Biochemist: How does a nanobody grip a surface where small hydrophobic side chains lie among charged groups and exposed backbone? It has to cover the former without stranding the latter away from water. The target is the nucleoside diphosphate kinase regulator from Pseudomonadaceae.

Target sequence: MRQIAQPIITQTDYQQLDRLLDSLEEFGPAAEALEEELERAKVVPPDEAEGVVTMHSQVHCREEGSGKEYHLRLVYPNEAREEGTVSVLTPVGSALLGQTIGQRVECTAPGGKTLHLSLLELEPTAKAVGY

Starting nanobody: QVQLVESGGGLVQPRGSLRLSCAASGFTISNSTISWYRQAPGKEREMVSTIFLVLDDTNYSDSVKGRFTISRDNAKNTVYLHMNSLKPEDTAVYYCNAEYENRNPWGQGTQVTVSS

Folding the sequences together gives this model.
């Protein structure tokens, strides 16, 4: 088993995720994974996270086994109401956080199945200056 | 409080159909995995069907593949098991289970009886 690339997490996200973990009465596998991720994270200012999946990022990804493509917004658990949102406290959500576009991430689905997601691009969430 | 409630079981003739419902409260199913299990008297509980809702990834046991379909209605926070071409060997108590964050709730079960 190999060392996993160091996740890149913004200062604001780190603080909010730490609060989220502190609020949990017990940890499941996704919470344990998130805690480990925060422990090894490179914590950066917001302007040093270009191309990185952060909280509230829109991510275009592909599951390699099926070839299906997904458009997911990484959110906190209390925001995971709509289709297309994924909570950071799920196997998919914790695997996406802090990863860079172009990487492939692995997560364990319920039942022990390993899923492989290629991170294709971060999608714009607001209409800003176009290029 | 996180809960799952099954409904829709009953007595049905062979080759008949039933739709089971698994209604969730206390969490939103869109970020969970919902599974149907069944347990016949004297047998171990076995997986019937599962859906990983984030990716709509479904799976079925060989014994029900082609006859049962799992589906979801996010607006009602509910997962369904559509059972067709029922056989006496499908007689069992059917349970739903969720995997969501730190939680693995089970429903109370609903009886399905396929008469001969």
């Amino acid at each position: 088993m190999r060392q996993i690339a160091q996740p890149i997490i913004t200062q604001t996200d780190y603080q909010q995720l730490d609060r989220l973990l502190d609020s949990l009465e017990e940890f499941g596998p996704a919470a344990e994974a998130l805690e480990e991720e925060l422990e090894r994270a490179k914590v950066v200012p917001p302007d040093e996270a270009e191309g990185v999946v952060t909280m509230h990022s829109q991510v275009h990804c592909r599951e390699e086994g099926s070839g299906k493509e997904y458009h997911l917004r990484l959110v906190y658990p209390n925001e995971a109401r709509e289709e297309g949102t994924v909570s950071v406290l799920t196997p998919v959500g914790s695997a996406l956080l802090g990863q860079t576009i172009g990487q492939r991430v692995e997560c364990t689905a319920p039942g022990g199945k390993t899923l492989h997601l290629s991170l294709l691009e971060l999608e714009p969430t607001a209409k800003a200056v176009g290029y | 409080q996180v809960q799952l409630v099954e409904s829709g079981g009953g007595l049905v003739q062979p080759r008949g159909s039933l739709r089971l419902s698994c209604a969730a409260s206390g969490f939103t199913i869109s970020n969970s995995t919902i599974s149907w299990y069944r347990q016949a008297p004297g047998k171990e509980r076995e997986m019937v069907s599962t859906i990983f809702l984030v990716l709509d990834d479904t799976n079925y046991s060989d014994s029900v593949k082609g006859r049962f379909t799992i589906s979801r209605d996010n607006a009602k926070n509910t997962v369904y098991l559509h059972m067709n071409s029922l056989k006496p060997e499908d007689t069992a108590v059917y349970y739903c289970n969720a995997e969501y964050e730190n939680r693995n709730p089970w429903g109370q079960g609903t009886q399905v009886t396929v008469s001969s």

Structural biologist: All the structures and binding outcomes here come from computation, not measurement. Numbering runs sequentially along each chain, without an antibody scheme. Each variant edits the template, meaning the best nanobody so far.

Biochemist: What do T28→I in CDR1 and L55→N in CDR2 do?

Structural biologist: The starting nanobody cannot be placed reliably on the target, so neither residue has known partners. The predicted effect is negative. The variant's placement is also uncertain, leaving no contacts to explain why.

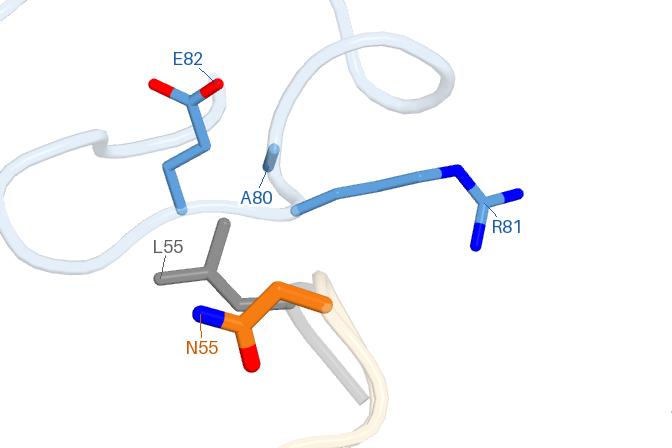
L55→N near target A80, R81 and E82, with the old binder laid onto the new pose, the old side chain gray, the new one orange and target residues blue. Throughout, dashed lines are the polar contacts of just the one model drawn; a bond that most other predictions lack is treated as absent in the text.

Biochemist: And D57→Y in CDR2?

Structural biologist: The aspartate likewise has no assignable contacts. The modelled interface improves, making this the template. A credible pose emerges, with Y57 against target A109, K113 and L115. The ring probably covers these nonpolar groups, including the lysine's hydrocarbon stem, better than a carboxylate can.

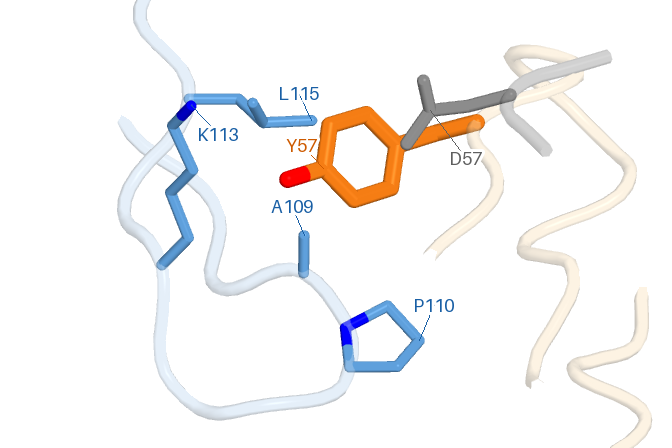
D57→Y beside target A109, P110, K113 and L115.

Biochemist: What about T28→P with E101→G in CDR3?

Structural biologist: T28 grazes target A80 and R81, while E101 rests on target P77. The modelled interface deteriorates. Proline settles against target R81, but glycine only brushes target L89. Losing the glutamate side chain may outweigh that gain, though the edits are not separated.

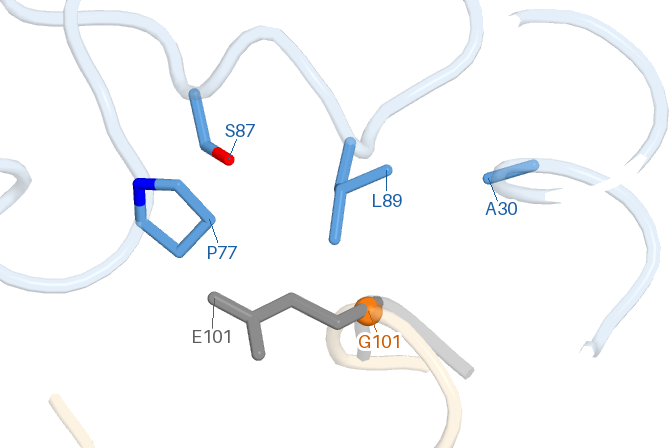
E101→G with target P77, S87 and L89.

Biochemist: How does F52→N in CDR2 fare?

Structural biologist: F52 lies against target V92, A109 and P110. The predicted effect is negative. Asparagine keeps just a faint contact with target V92, and seems too small and polar for this hydrophobic patch.

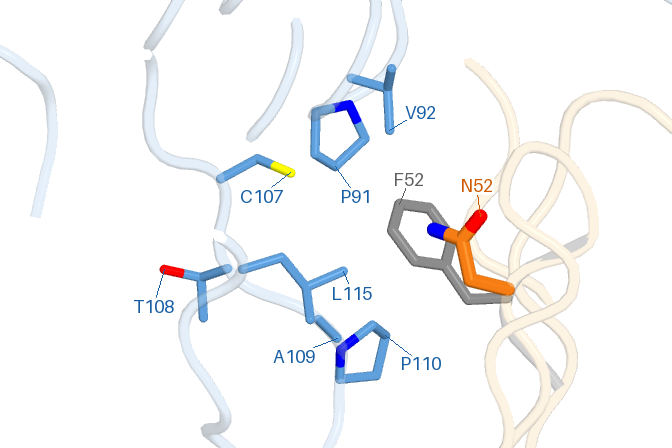
F52→N among target V92, A109, P110 and L115.

Biochemist: Suppose N31→E comes with N59→D?

Structural biologist: N31, in CDR1, hydrogen-bonds to the backbone of target T85 and S87 and touches V86. N59, in CDR2, skims target P110 and G111. The modelled interface deteriorates sharply, and no dependable pose remains. Glutamate lacks asparagine's side-chain hydrogen-bond donor, which may matter, but either added charge could contribute.

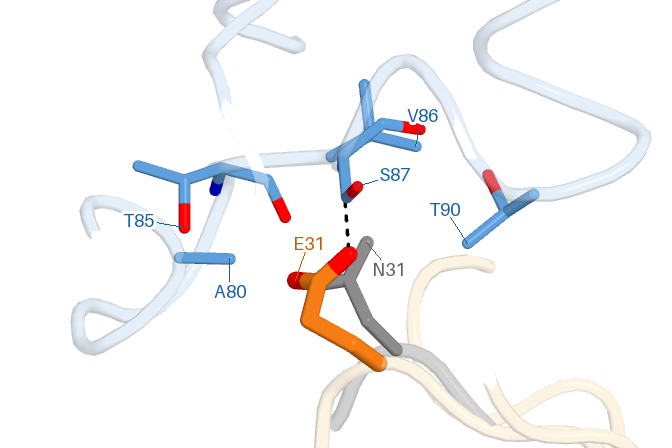
N31→E beside target T85, V86 and S87.

Biochemist: What happens with Y57→N?

Structural biologist: The tyrosine covers target A109, K113 and L115, and replacing it has a negative predicted effect. The pose becomes uncertain, plausibly because a short amide cannot span that surface.

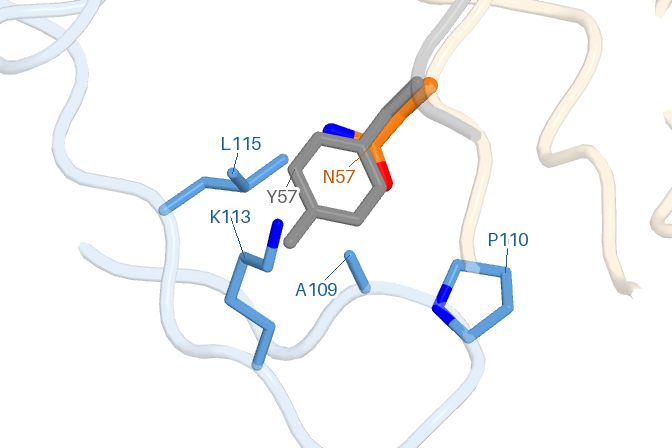
Y57→N near target A109, K113 and L115.

Biochemist: And Y57→R?

Structural biologist: The same tyrosine contacts are at stake. The predicted effect is strongly negative, with no reliable placement. Arginine has reach, but it lacks the aromatic ring and might bring an unwelcome positive charge near target K113.

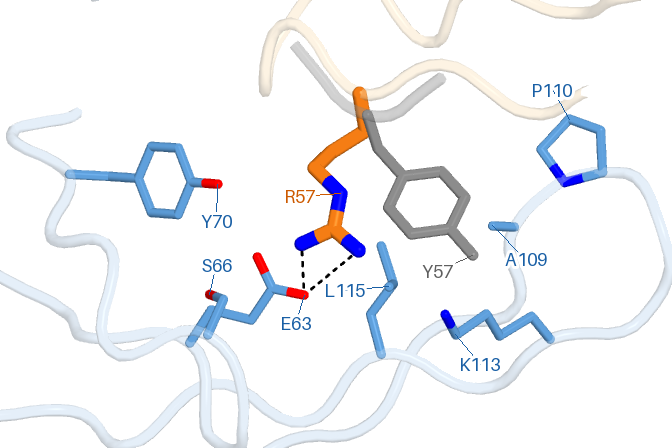
Y57→R with target Y70, A109, K113 and L115.

Biochemist: What of N31→W and T33→Y, both in CDR1?

Structural biologist: N31 bonds to the target strand at T85 and S87, and T33 leans on target P110. The modelled interface deteriorates. The new contacts cannot be assigned, though two bulky rings could crowd a close approach.

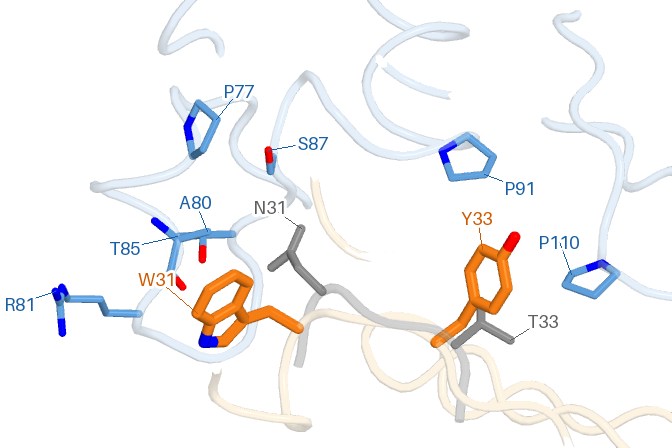
N31→W and T33→Y amid target T85, S87, P91 and P110.

Biochemist: How about Y57→L with N102→M in CDR3?

Structural biologist: Y57 sits on its patch around target L115, while N102 hydrogen-bonds to the backbone of target E26. Together the edits have a negative predicted effect and leave the pose unresolved. Losing the ring, the hydrogen bond or both may be responsible.

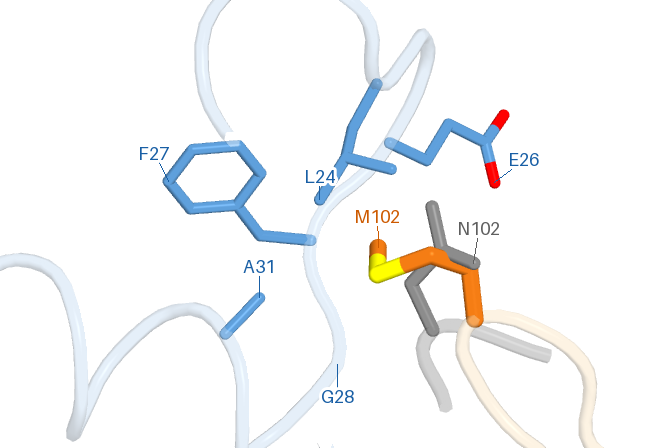
N102→M near target E26, F27 and G28.

Biochemist: And N31→A with N102→Y?

Structural biologist: Both asparagines bond to target backbone, the first at T85 and S87, the second at E26. The modelled interface deteriorates, and the nanobody has no trustworthy placement. Removing both amides probably costs those anchors, but their shares are unknown.

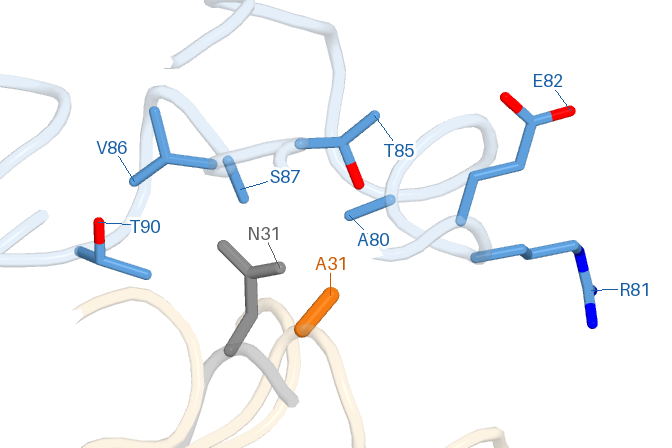
N31→A beside target T85, V86, S87 and T90.

Biochemist: What follows from T33→S and E101→L?

Structural biologist: T33 touches target P110, and E101 touches target P77. The predicted effect is negative. Both replacements keep those partners, while binder V54 loses its contact with target V92. That suggests a shift in how the nanobody sits, though the local contacts don't explain it.

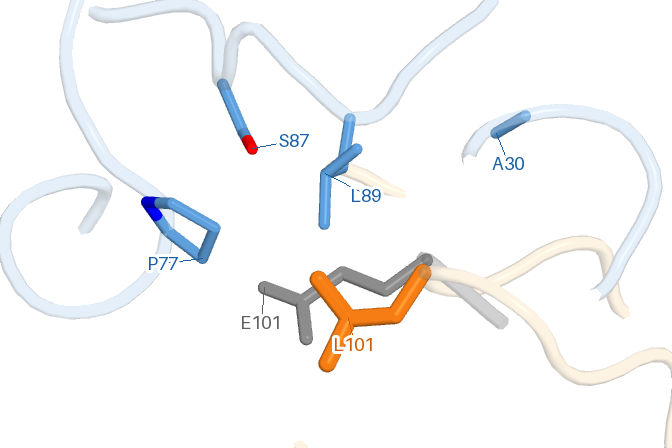
E101→L with target P77, S87 and L89.

Biochemist: What does N102→D do alone?

Structural biologist: N102 has its hydrogen bond to the backbone of target E26. The modelled interface improves, and the edit joins the template. D102 bonds to the backbone of target G28, A30 and A31, and nestles against target G28, P29 and A30. A helix begins there, and a helix's first turn has unpaired NH groups, so the carboxylate probably caps it.

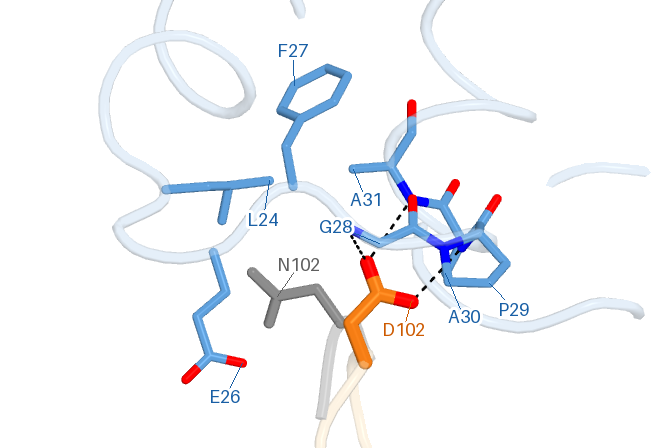
N102→D beside target E26, G28, P29, A30 and A31.

Biochemist: And T33→M?

Structural biologist: Threonine rests on target P110. Here the predicted effect is negative. Methionine still reaches that proline, but binder N31 loses target T90, and binder V54 loses target L72 and V92. Since the serine variant also disturbs V54, threonine's particular shape may help seat the neighbouring loops.

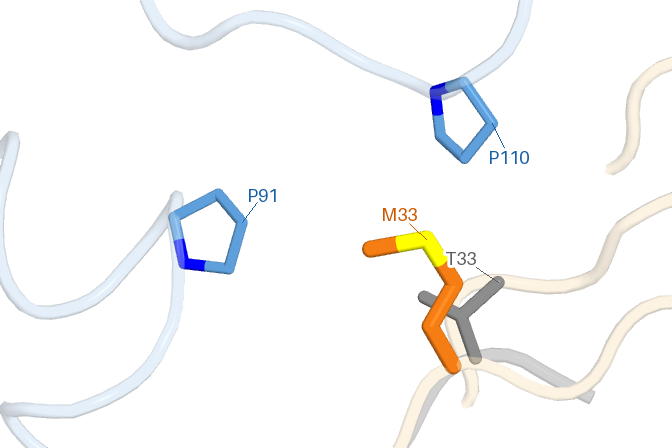
T33→M next to target P91 and P110.

Biochemist: What about S30→I in CDR1 with V54→P in CDR2?

Structural biologist: S30 only brushes target A80, R81 and E82, while V54 contacts target L72, V86 and V92. The predicted effect is positive, so both edits carry forward. I30 lies against target R81 and E82, and P54 keeps valine's partners. Binder L55 gains target L117, although binder D56 loses a salt bridge to target K68. Fuller packing or a stiffer loop could explain the result, and neither edit can be credited alone.

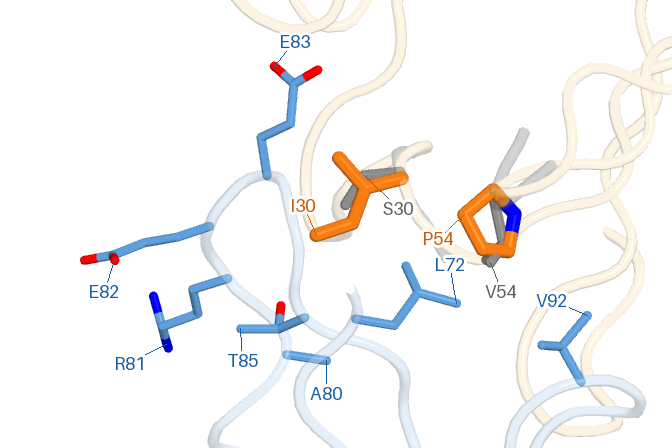
V54→P and S30→I with target L72, R81, E82 and V92.

Biochemist: How do Y57→N and D102→N behave together?

Structural biologist: Y57 covers target A109, K113 and L115, and D102 holds the start of the target helix. The modelled interface deteriorates. N57 retains only target L115, and N102 returns to the backbone of target E26. Binder E101 also loses target P77, S87 and L89, suggesting that these anchors support other contacts.

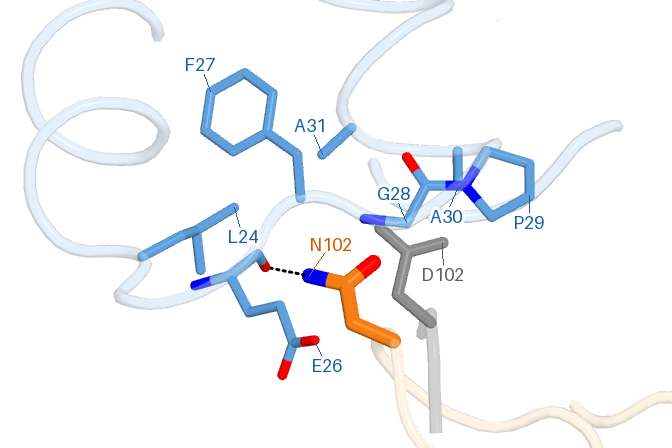
D102→N near target E26, G28, A30 and A31.

Biochemist: And S32→A in CDR1 with T50→V in CDR2?

Structural biologist: S32 has no consistent target partner, and T50 meets target P110. The modelled interface improves, and both edits enter the template. A32 still makes no steady contact, and V50 keeps the proline. Exchanging a hydroxyl for a methyl may suit that nonpolar ring, but the unchanged contacts leave the cause open.

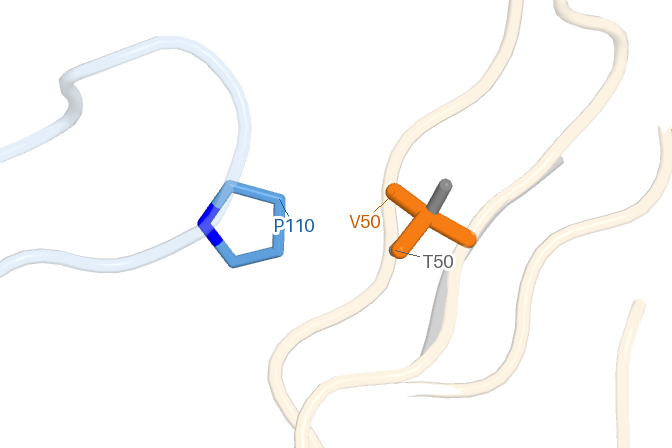
T50→V beside target P110.

Biochemist: Which design is best overall?

Structural biologist: This template, carrying S30→I, S32→A, T50→V, V54→P, D57→Y and N102→D. Its interface is confidently modelled and predicted to be far better than the starting one.

Final nanobody: QVQLVESGGGLVQPRGSLRLSCAASGFTIINATISWYRQAPGKEREMVSVIFLPLDYTNYSDSVKGRFTISRDNAKNTVYLHMNSLKPEDTAVYYCNAEYEDRNPWGQGTQVTVSS

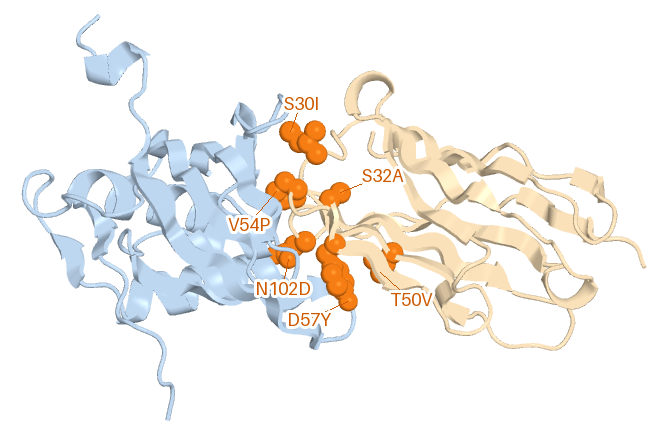
The whole final complex, with the target pale blue, the binder pale orange and side chains that differ from the start as orange spheres.

Biochemist: So what does this target want from a binder?

Structural biologist: The predictions favor a hydrophobic CDR2 flanked by precise polar anchors. Single edits support aromatic rings at binder positions 52 and 57, over target A109 and L115, and aspartate at 102 against the start of the target helix. Binder V50, P54 and L55 extend the nonpolar face, with L55 also making a backbone hydrogen bond to target Y70.

With less direct evidence, they favor a small amide at binder position 31 for the target strand's backbone, isoleucine at 30 against target R81 and E82, and glutamate at 101, which hydrogen-bonds to target S87. Framework N74 adds a hydrogen bond to target E83.

They disfavor a short polar residue at binder position 52 or 57, aspartate or arginine at 57, and extra bulk at 33. Swapping the backbone-binding side chains at 31 and 102 for hydrophobic ones also looks unfavorable, though that evidence comes only from paired edits.